Designing a nanobody against a bacterial carboxymuconolactone decarboxylase protein

A histidine on one helix of this bacterial carboxymuconolactone decarboxylase protein was the landmark of the site, with both CDR1 and CDR2 of the starting nanobody resting against it. Every structure and every effect on binding described here was predicted by computation, not measured.

Target sequence: MNAERYERGARMLAAVDGVAGLEVVETLAKSFPDFARYVVEFPFGDIYTREGLGLRERELATVAALCALGNALSQLRVHVHAALHVGCKPGEVVEVVMQMAVYAGFPAALNGLSVVREVFAETGIQLPLD

Starting nanobody: QVQLQESGGGLVQPGSSLRLSCAASGFDFEIFRMHWVRQAPGKGPEWVSSIAINNGFSNYATSVKGRFSISRDNPSKTLYLQMNSLRPEDSAVYYCARGGSGYKPVSEGNFDYRGQGTQVTVSS

Folding the sequences together gives this model.
């Protein structure tokens, strides 16, 4: 029962954030093993496996939330990568972050676009978009 | 063990098309980004294209954009590269590569395994 929850979460984490996501959790587990297990089991094992929303939509919503928080830019960077990993188009990611100027203000949106620019450079996506 | 086997290369004339295939085995293909990388004689590896874990997003080097198309079929664990309007400068060994760890740039070879390659030669 609990082993199934963890295995389900680990597969989902790999599907969302690839090898990089698994490595982050492995590193976390060396210092905080219980919290690493919680990261795998609840977000990825329980929430992300629900059928009501696909991975593309979940990652766009996550990018919006992390951008709007304004203090989670390292996690925003992870989830911009994850959005591209699950097949979101670069233009969709940009639109989500620009939309946060409406709801979280221009500073949050500008910081979010800076993260987007860095991730796009790392993944070979040229700006401005066509 | 991870295996990647490329096929579909050959000798063709400029302006021709070729379709490369890459058969994957020994890993969960559908959760990895995949890449095509090529290497011409006497040159270093050159990133050609990448694709997400599905056909929702793909990206290309500027030298091939508009001429090449990457795709994947997850049920058959196969990666493809459709190469149109081939030029002599496209001549190279083409490698299928599995996405690697971390968030390294694609230009730094962000992949952990590649196949043996398939030769593409574009010549009159």

Residues are numbered sequentially along each chain, not by an antibody scheme, which makes that histidine target H85. The binder's I31, R33 and I53 surrounded it. CDR1 also reached target R11, CDR2 ran across target L84 to P90 and on to I125, and CDR3 met the target around V19, H81 and E122. At each step a script mutated the parent sequence, meaning the best design up to that point.

1. A52M, in CDR2, was predicted to be severely damaging. The alanine had only grazed target L84, H85, V86 and G87, and with methionine the nanobody could not be placed with confidence. The light contact probably marked a tight space with no room for a long side chain. The starting design remained the parent sequence.

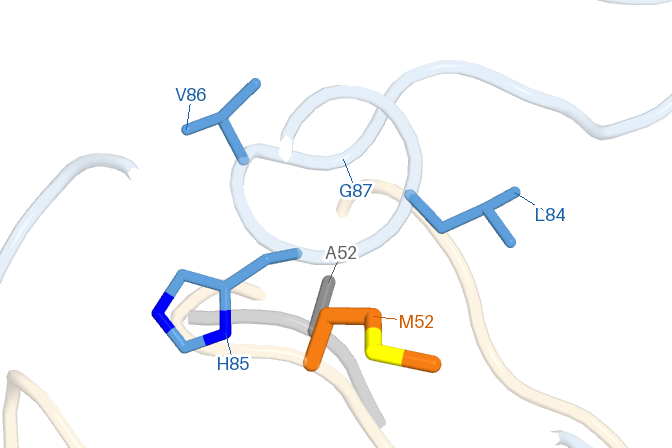
A52M beside target L84, H85, V86 and G87, with the old side chain in gray, the new one in orange and target residues in blue. Each close-up shows one of several predicted models, with close polar atoms joined by dashes; the description keeps to bonds found in a majority of the models.

2. N54M+Y103H was expected to reduce affinity sharply. In CDR2, N54 had hydrogen-bonded to the backbone of target V86, which methionine's side chain cannot do. In CDR3, Y103 had bonded to target D17 and lain against A20 and H81, and histidine offered less reach and surface. No reliable complex emerged, so the blame could not be divided, and both mutations were dropped.

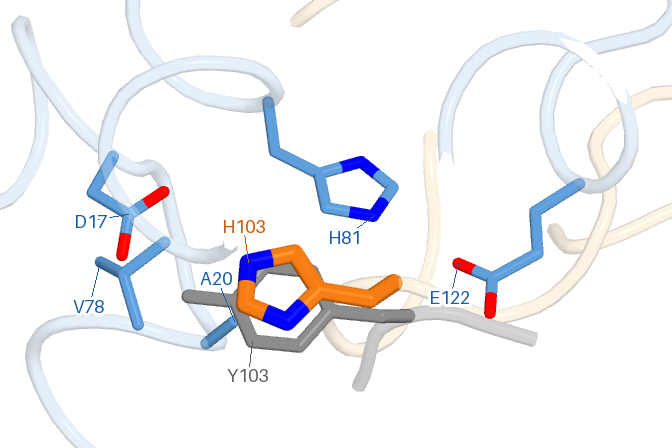
Y103H with target D17, A20, V78, H81 and E122.

3. G99E+G109L, both in CDR3, was predicted to be advantageous and became the parent sequence. Neither glycine had made lasting contact with the target. Afterwards E99 merely brushed target V19, L109 stayed clear, and the binder's Y103 lost its hydrogen bond to target D17. These contacts did not explain the gain. Replacing glycines may have steadied the loop, but neither mutation was tested alone.

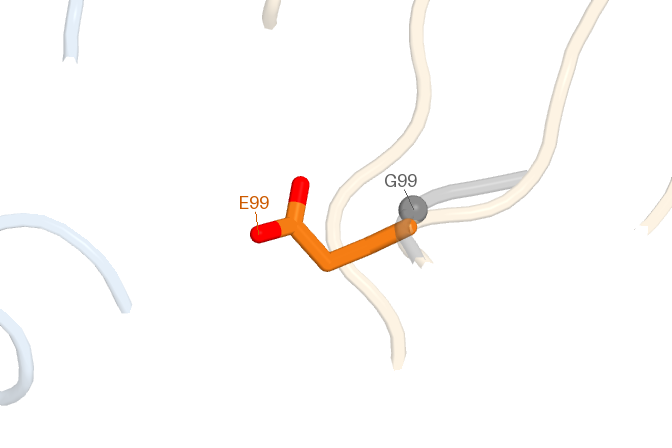
G99E, with no target residue near enough to be drawn.

4. D28E+Y103W was expected to enhance affinity, and both mutations were carried forward. Tryptophan kept the tyrosine's contacts with target A20, V78 and H81 and extended to G21 and V24, a largely nonpolar patch that plausibly suited the broad indole. In CDR1, E28 lay against target R11 where D28 had formed a salt bridge. The binder's E30 also lost its bridge to that arginine, while framework T62 gained contact with target Q126. The wider packing was a likely contributor, though this step did not isolate it.

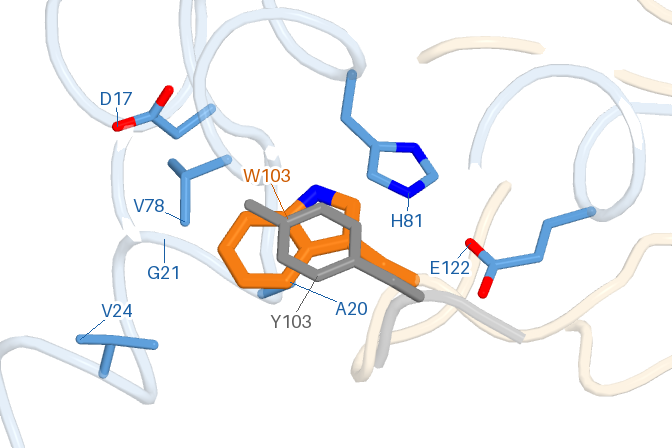
Y103W among target D17, A20, G21, V24, V78 and H81.

5. F57Y+W103Y was expected to hurt badly and was discarded. In CDR2, Y57 retained the phenylalanine's packing against target L84, G87, P90 and I125 and added K89. Restoring tyrosine in CDR3 gave up target G21 and V24, and the binder's T62 left target Q126. The smaller ring at 103 could have been responsible, as could a new hydroxyl in the mostly nonpolar surroundings of 57.

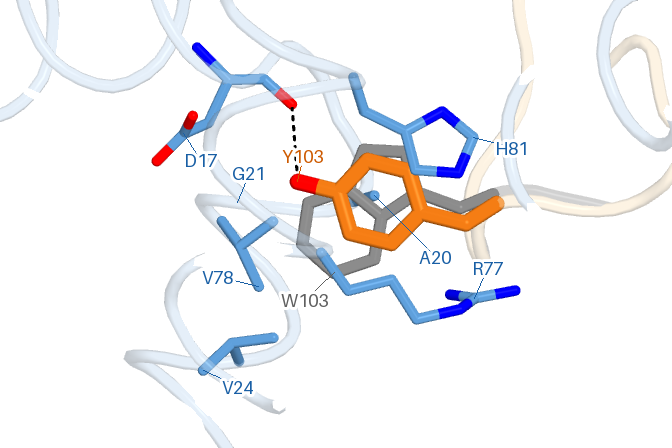
W103Y with target A20, G21, V24, R77, V78 and H81.

6. I31M+W103T was predicted to be highly damaging, so the parent sequence stood. In CDR1, I31 had covered target A14 and A15 while its backbone bonded to target H85, whereas methionine touched only target R11. Threonine at 103 kept just target H81 from the tryptophan's whole patch. Both loops had shed packing, and either loss might have been costly.

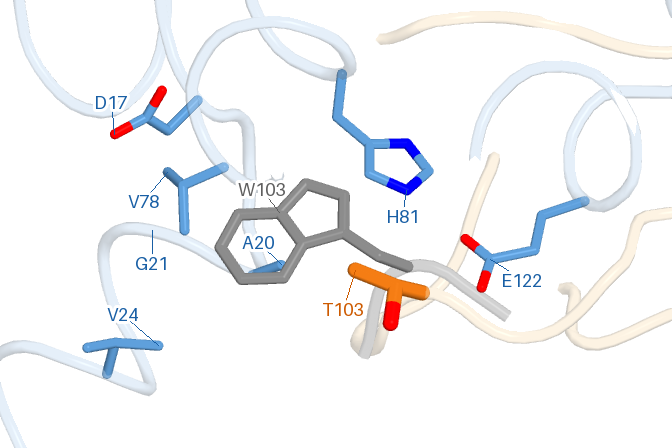
W103T beside target A20, G21, V24, V78 and H81.

7. With S101I+P105G, affinity was expected to be greatly reduced, and neither mutation was kept. Isoleucine exchanged the serine's hydrogen bond to target E23 for packing against V19 and E23, putting hydrocarbon beside a carboxylate. Glycine scarcely reached target E122, where the proline had rested. The binder's W103 also slipped off target A20 and G21, suggesting that one or both original residues had helped hold CDR3 in shape.

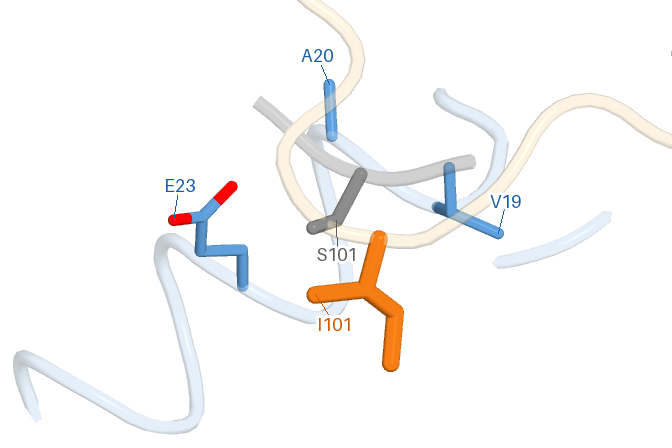
S101I next to target V19, A20 and E23.

8. W103F alone was predicted to be damaging. Like tyrosine, phenylalanine reached target A20, V78 and H81 but missed G21 and V24, and the contact between framework T62 and target Q126 disappeared. This step isolated position 103 and suggested that the patch rewarded the full breadth of the indole more than aromatic character alone. Tryptophan stayed.

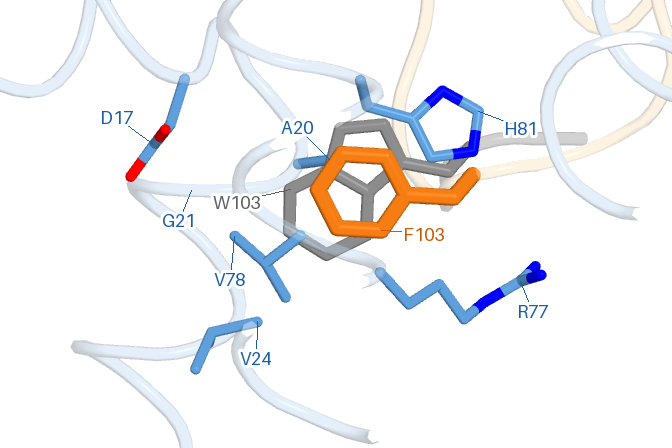
W103F among target A20, G21, V24, R77, V78 and H81.

9. N59R, in CDR2, was expected to hurt considerably and was rejected. Asparagine had hydrogen-bonded to the backbone of target T123 and G124 while touching I125. Arginine stayed against this stretch but lost the bond to G124. Elsewhere, the binder's W47, G56 and T62 lost their respective contacts with target G124, K89 and Q126, as though the longer side chain had pried the neighbouring interface apart.

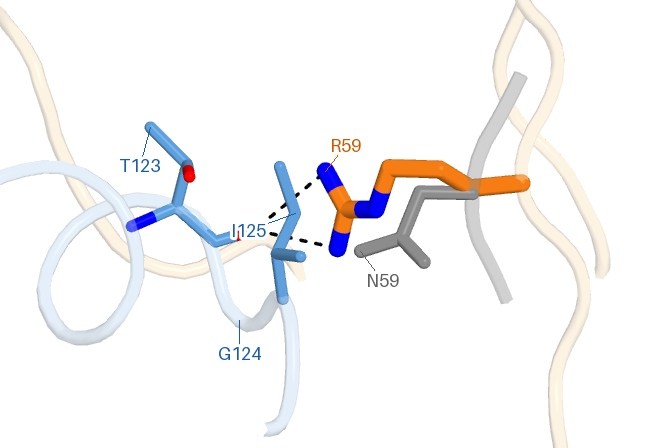
N59R alongside target T123, G124 and I125.

10. R33I+G100R was expected to reduce affinity, leaving the parent sequence unchanged. In CDR1, R33 had both leaned on and hydrogen-bonded to target H85, and isoleucine kept only the packing. In CDR3, position 100 skimmed target V19 before and after. The cost might have come from isoleucine's branched shape or from replacing a flexible glycine with a bulky cation, but the contacts did not settle it.

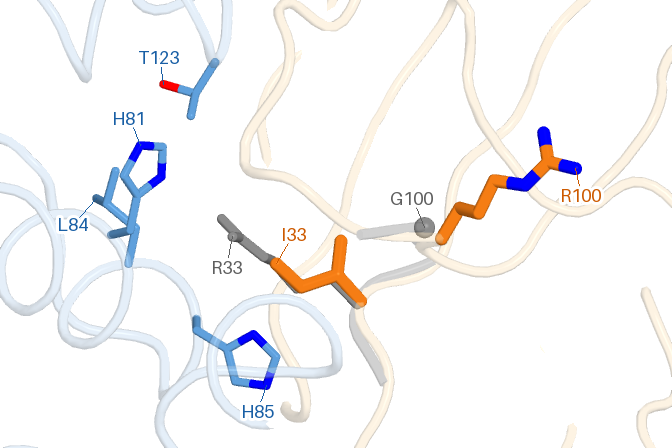
R33I+G100R with target H81, L84, H85 and T123.

11. R33K was predicted to be tolerated, with essentially no change, and was not adopted. Lysine made only glancing contact with target H85 and T123, giving up the arginine's hydrogen bond and close packing on the histidine. Those interactions therefore seemed to bring little net benefit.

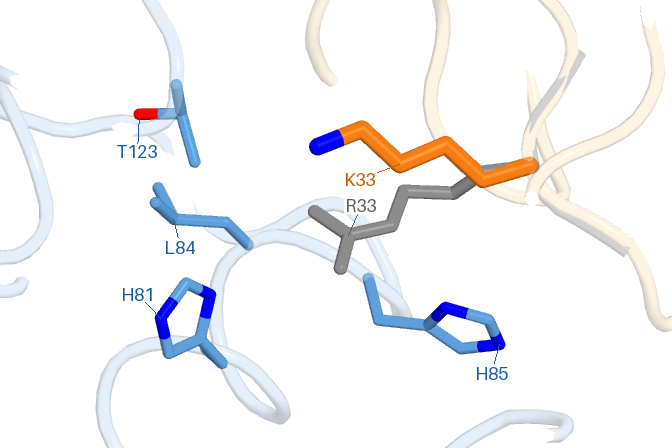
R33K near target H81, L84, H85 and T123.

12. I53Q+W103Y was predicted to be strongly damaging and was set aside. In CDR2, glutamine preserved the isoleucine's main-chain hydrogen bond with target H85 and its packing against H85 and V86, and even added a bond to the backbone of target A15. However, tyrosine again missed target G21 and V24, and the binder's R33 lost its bond to target H85. Burying a polar amide may have compounded the cost of the smaller ring.

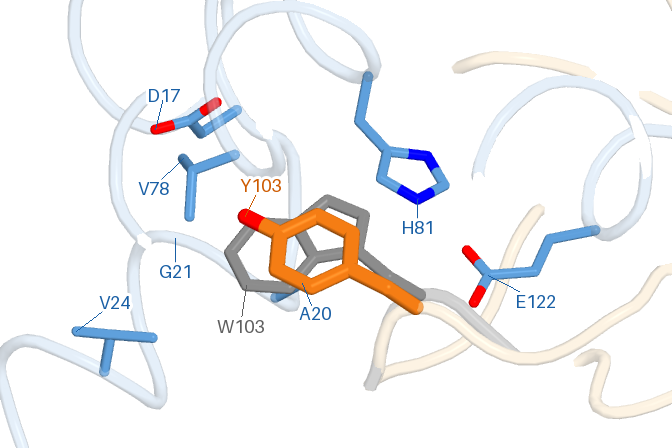
W103Y beside target A20, G21, V24, V78, H81 and E122.

13. I31V+N59E was expected to hurt and was not retained. Valine reproduced the isoleucine's packing against target A14 and A15 and its backbone bond to H85. Glutamate lay against target G124 and I125 but lost the asparagine's bonds to the backbone of T123 and G124. That made N59E the likelier cause, since a carboxylate cannot donate hydrogen bonds to backbone carbonyls, although the mutations were not separated.

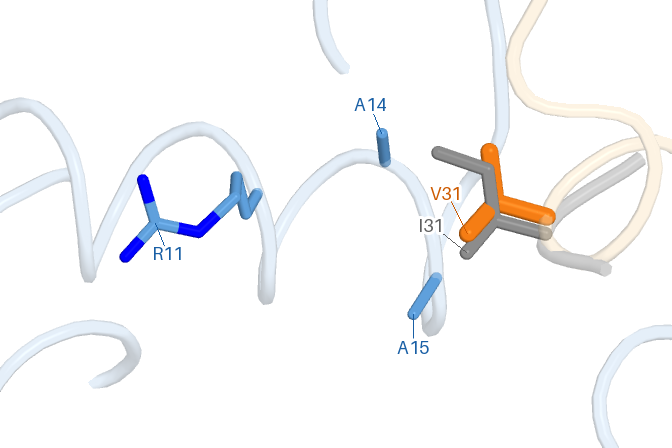
I31V with target R11, A14 and A15.

14. A52L was expected to reduce affinity drastically, and alanine was kept. As with methionine, the light contact with target L84 through G87 gave way to a model with no dependable binding orientation. Both a straight and a branched hydrophobic replacement had now fared poorly, strengthening the inference that size was the problem.

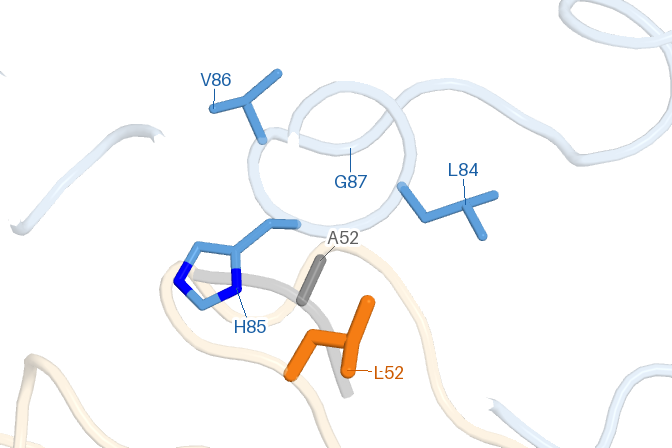
A52L beside target L84, H85, V86 and G87.

15. R33M was predicted to be advantageous and entered the parent sequence. Methionine rested on target H85 without the arginine's hydrogen bond, and the binder's I31 also lost its backbone bond to that histidine. Meanwhile the binder's E99, from step 3, now bonded to target H85 and to the backbone of target V19, and packed against that valine. A neutral, flexible side chain may have covered the histidine while freeing the glutamate. Lysine had kept the charge, and isoleucine had been branched and paired with another mutation.

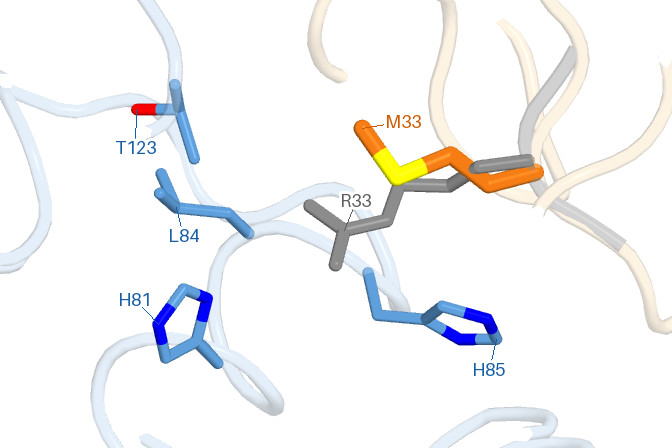
R33M with target H81, L84, H85 and T123.

16. D112M, in CDR3, was predicted to be tolerated but brought no gain, so it was left out. Aspartate had just brushed target V19, and methionine made no persistent contact. The hydrogen bond to target E23 passed from the binder's S101 to the backbone of its G102, and N59 lost its bond to target G124. Position 112 appeared peripheral.

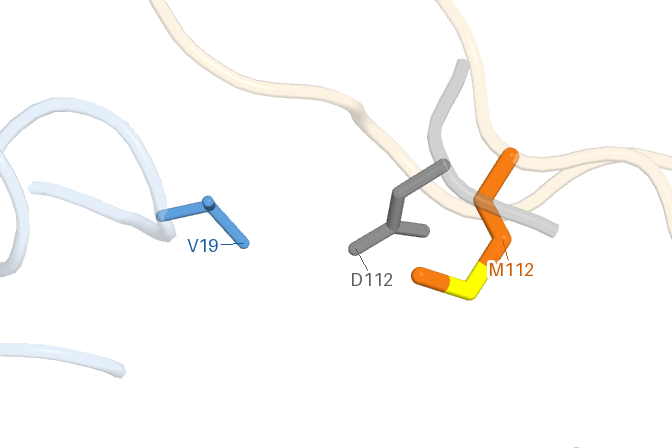
D112M near target V19.

The best design overall carried D28E+R33M+G99E+Y103W+G109L, accumulated in steps 3, 4 and 15. It was predicted to bind far better than the starting nanobody, and its interface was modelled with confidence.

Final nanobody: QVQLQESGGGLVQPGSSLRLSCAASGFEFEIFMMHWVRQAPGKGPEWVSSIAINNGFSNYATSVKGRFSISRDNPSKTLYLQMNSLRPEDSAVYYCAREGSGWKPVSELNFDYRGQGTQVTVSS

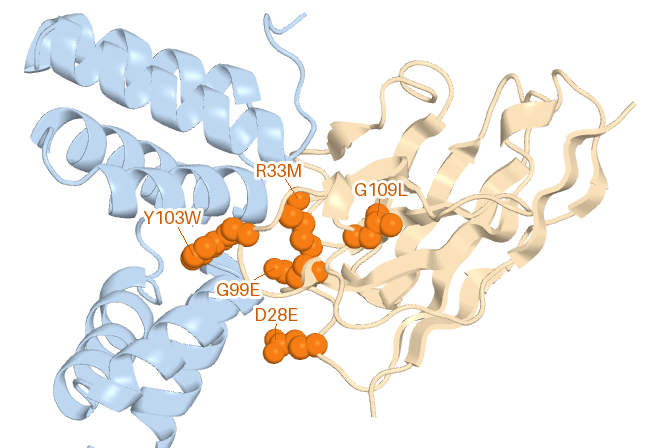
The whole final complex, with the target in pale blue, the binder in pale orange and the side chains that differ from the start as orange spheres.

For this target, the predictions favored a broad aromatic side chain at binder position 103, where tryptophan spanned target A20, G21, V24, V78 and H81. Around target H85 they favored neutral methionine at 33, with the binder's E99 supplying hydrogen bonds and I53 pairing backbone to backbone. In CDR2, the preferred design kept a small alanine at 52, phenylalanine at 57 for nonpolar packing, and short asparagines at 54 and 59 to bond with the target's backbone. In CDR3 it kept serine at 101 against target E23 and proline at 105 against target E122. The final model also had salt bridges from binder E28 to target R11 and from binder K65 to target D130, though their separate value was untested.

The predictions argued against bulk at 52, arginine at 59 and a smaller ring at 103. Less directly, because the evidence came from paired mutations, they also disfavored glutamate at 59, a polar side chain at 53, and replacing the binder's S101 and P105 together.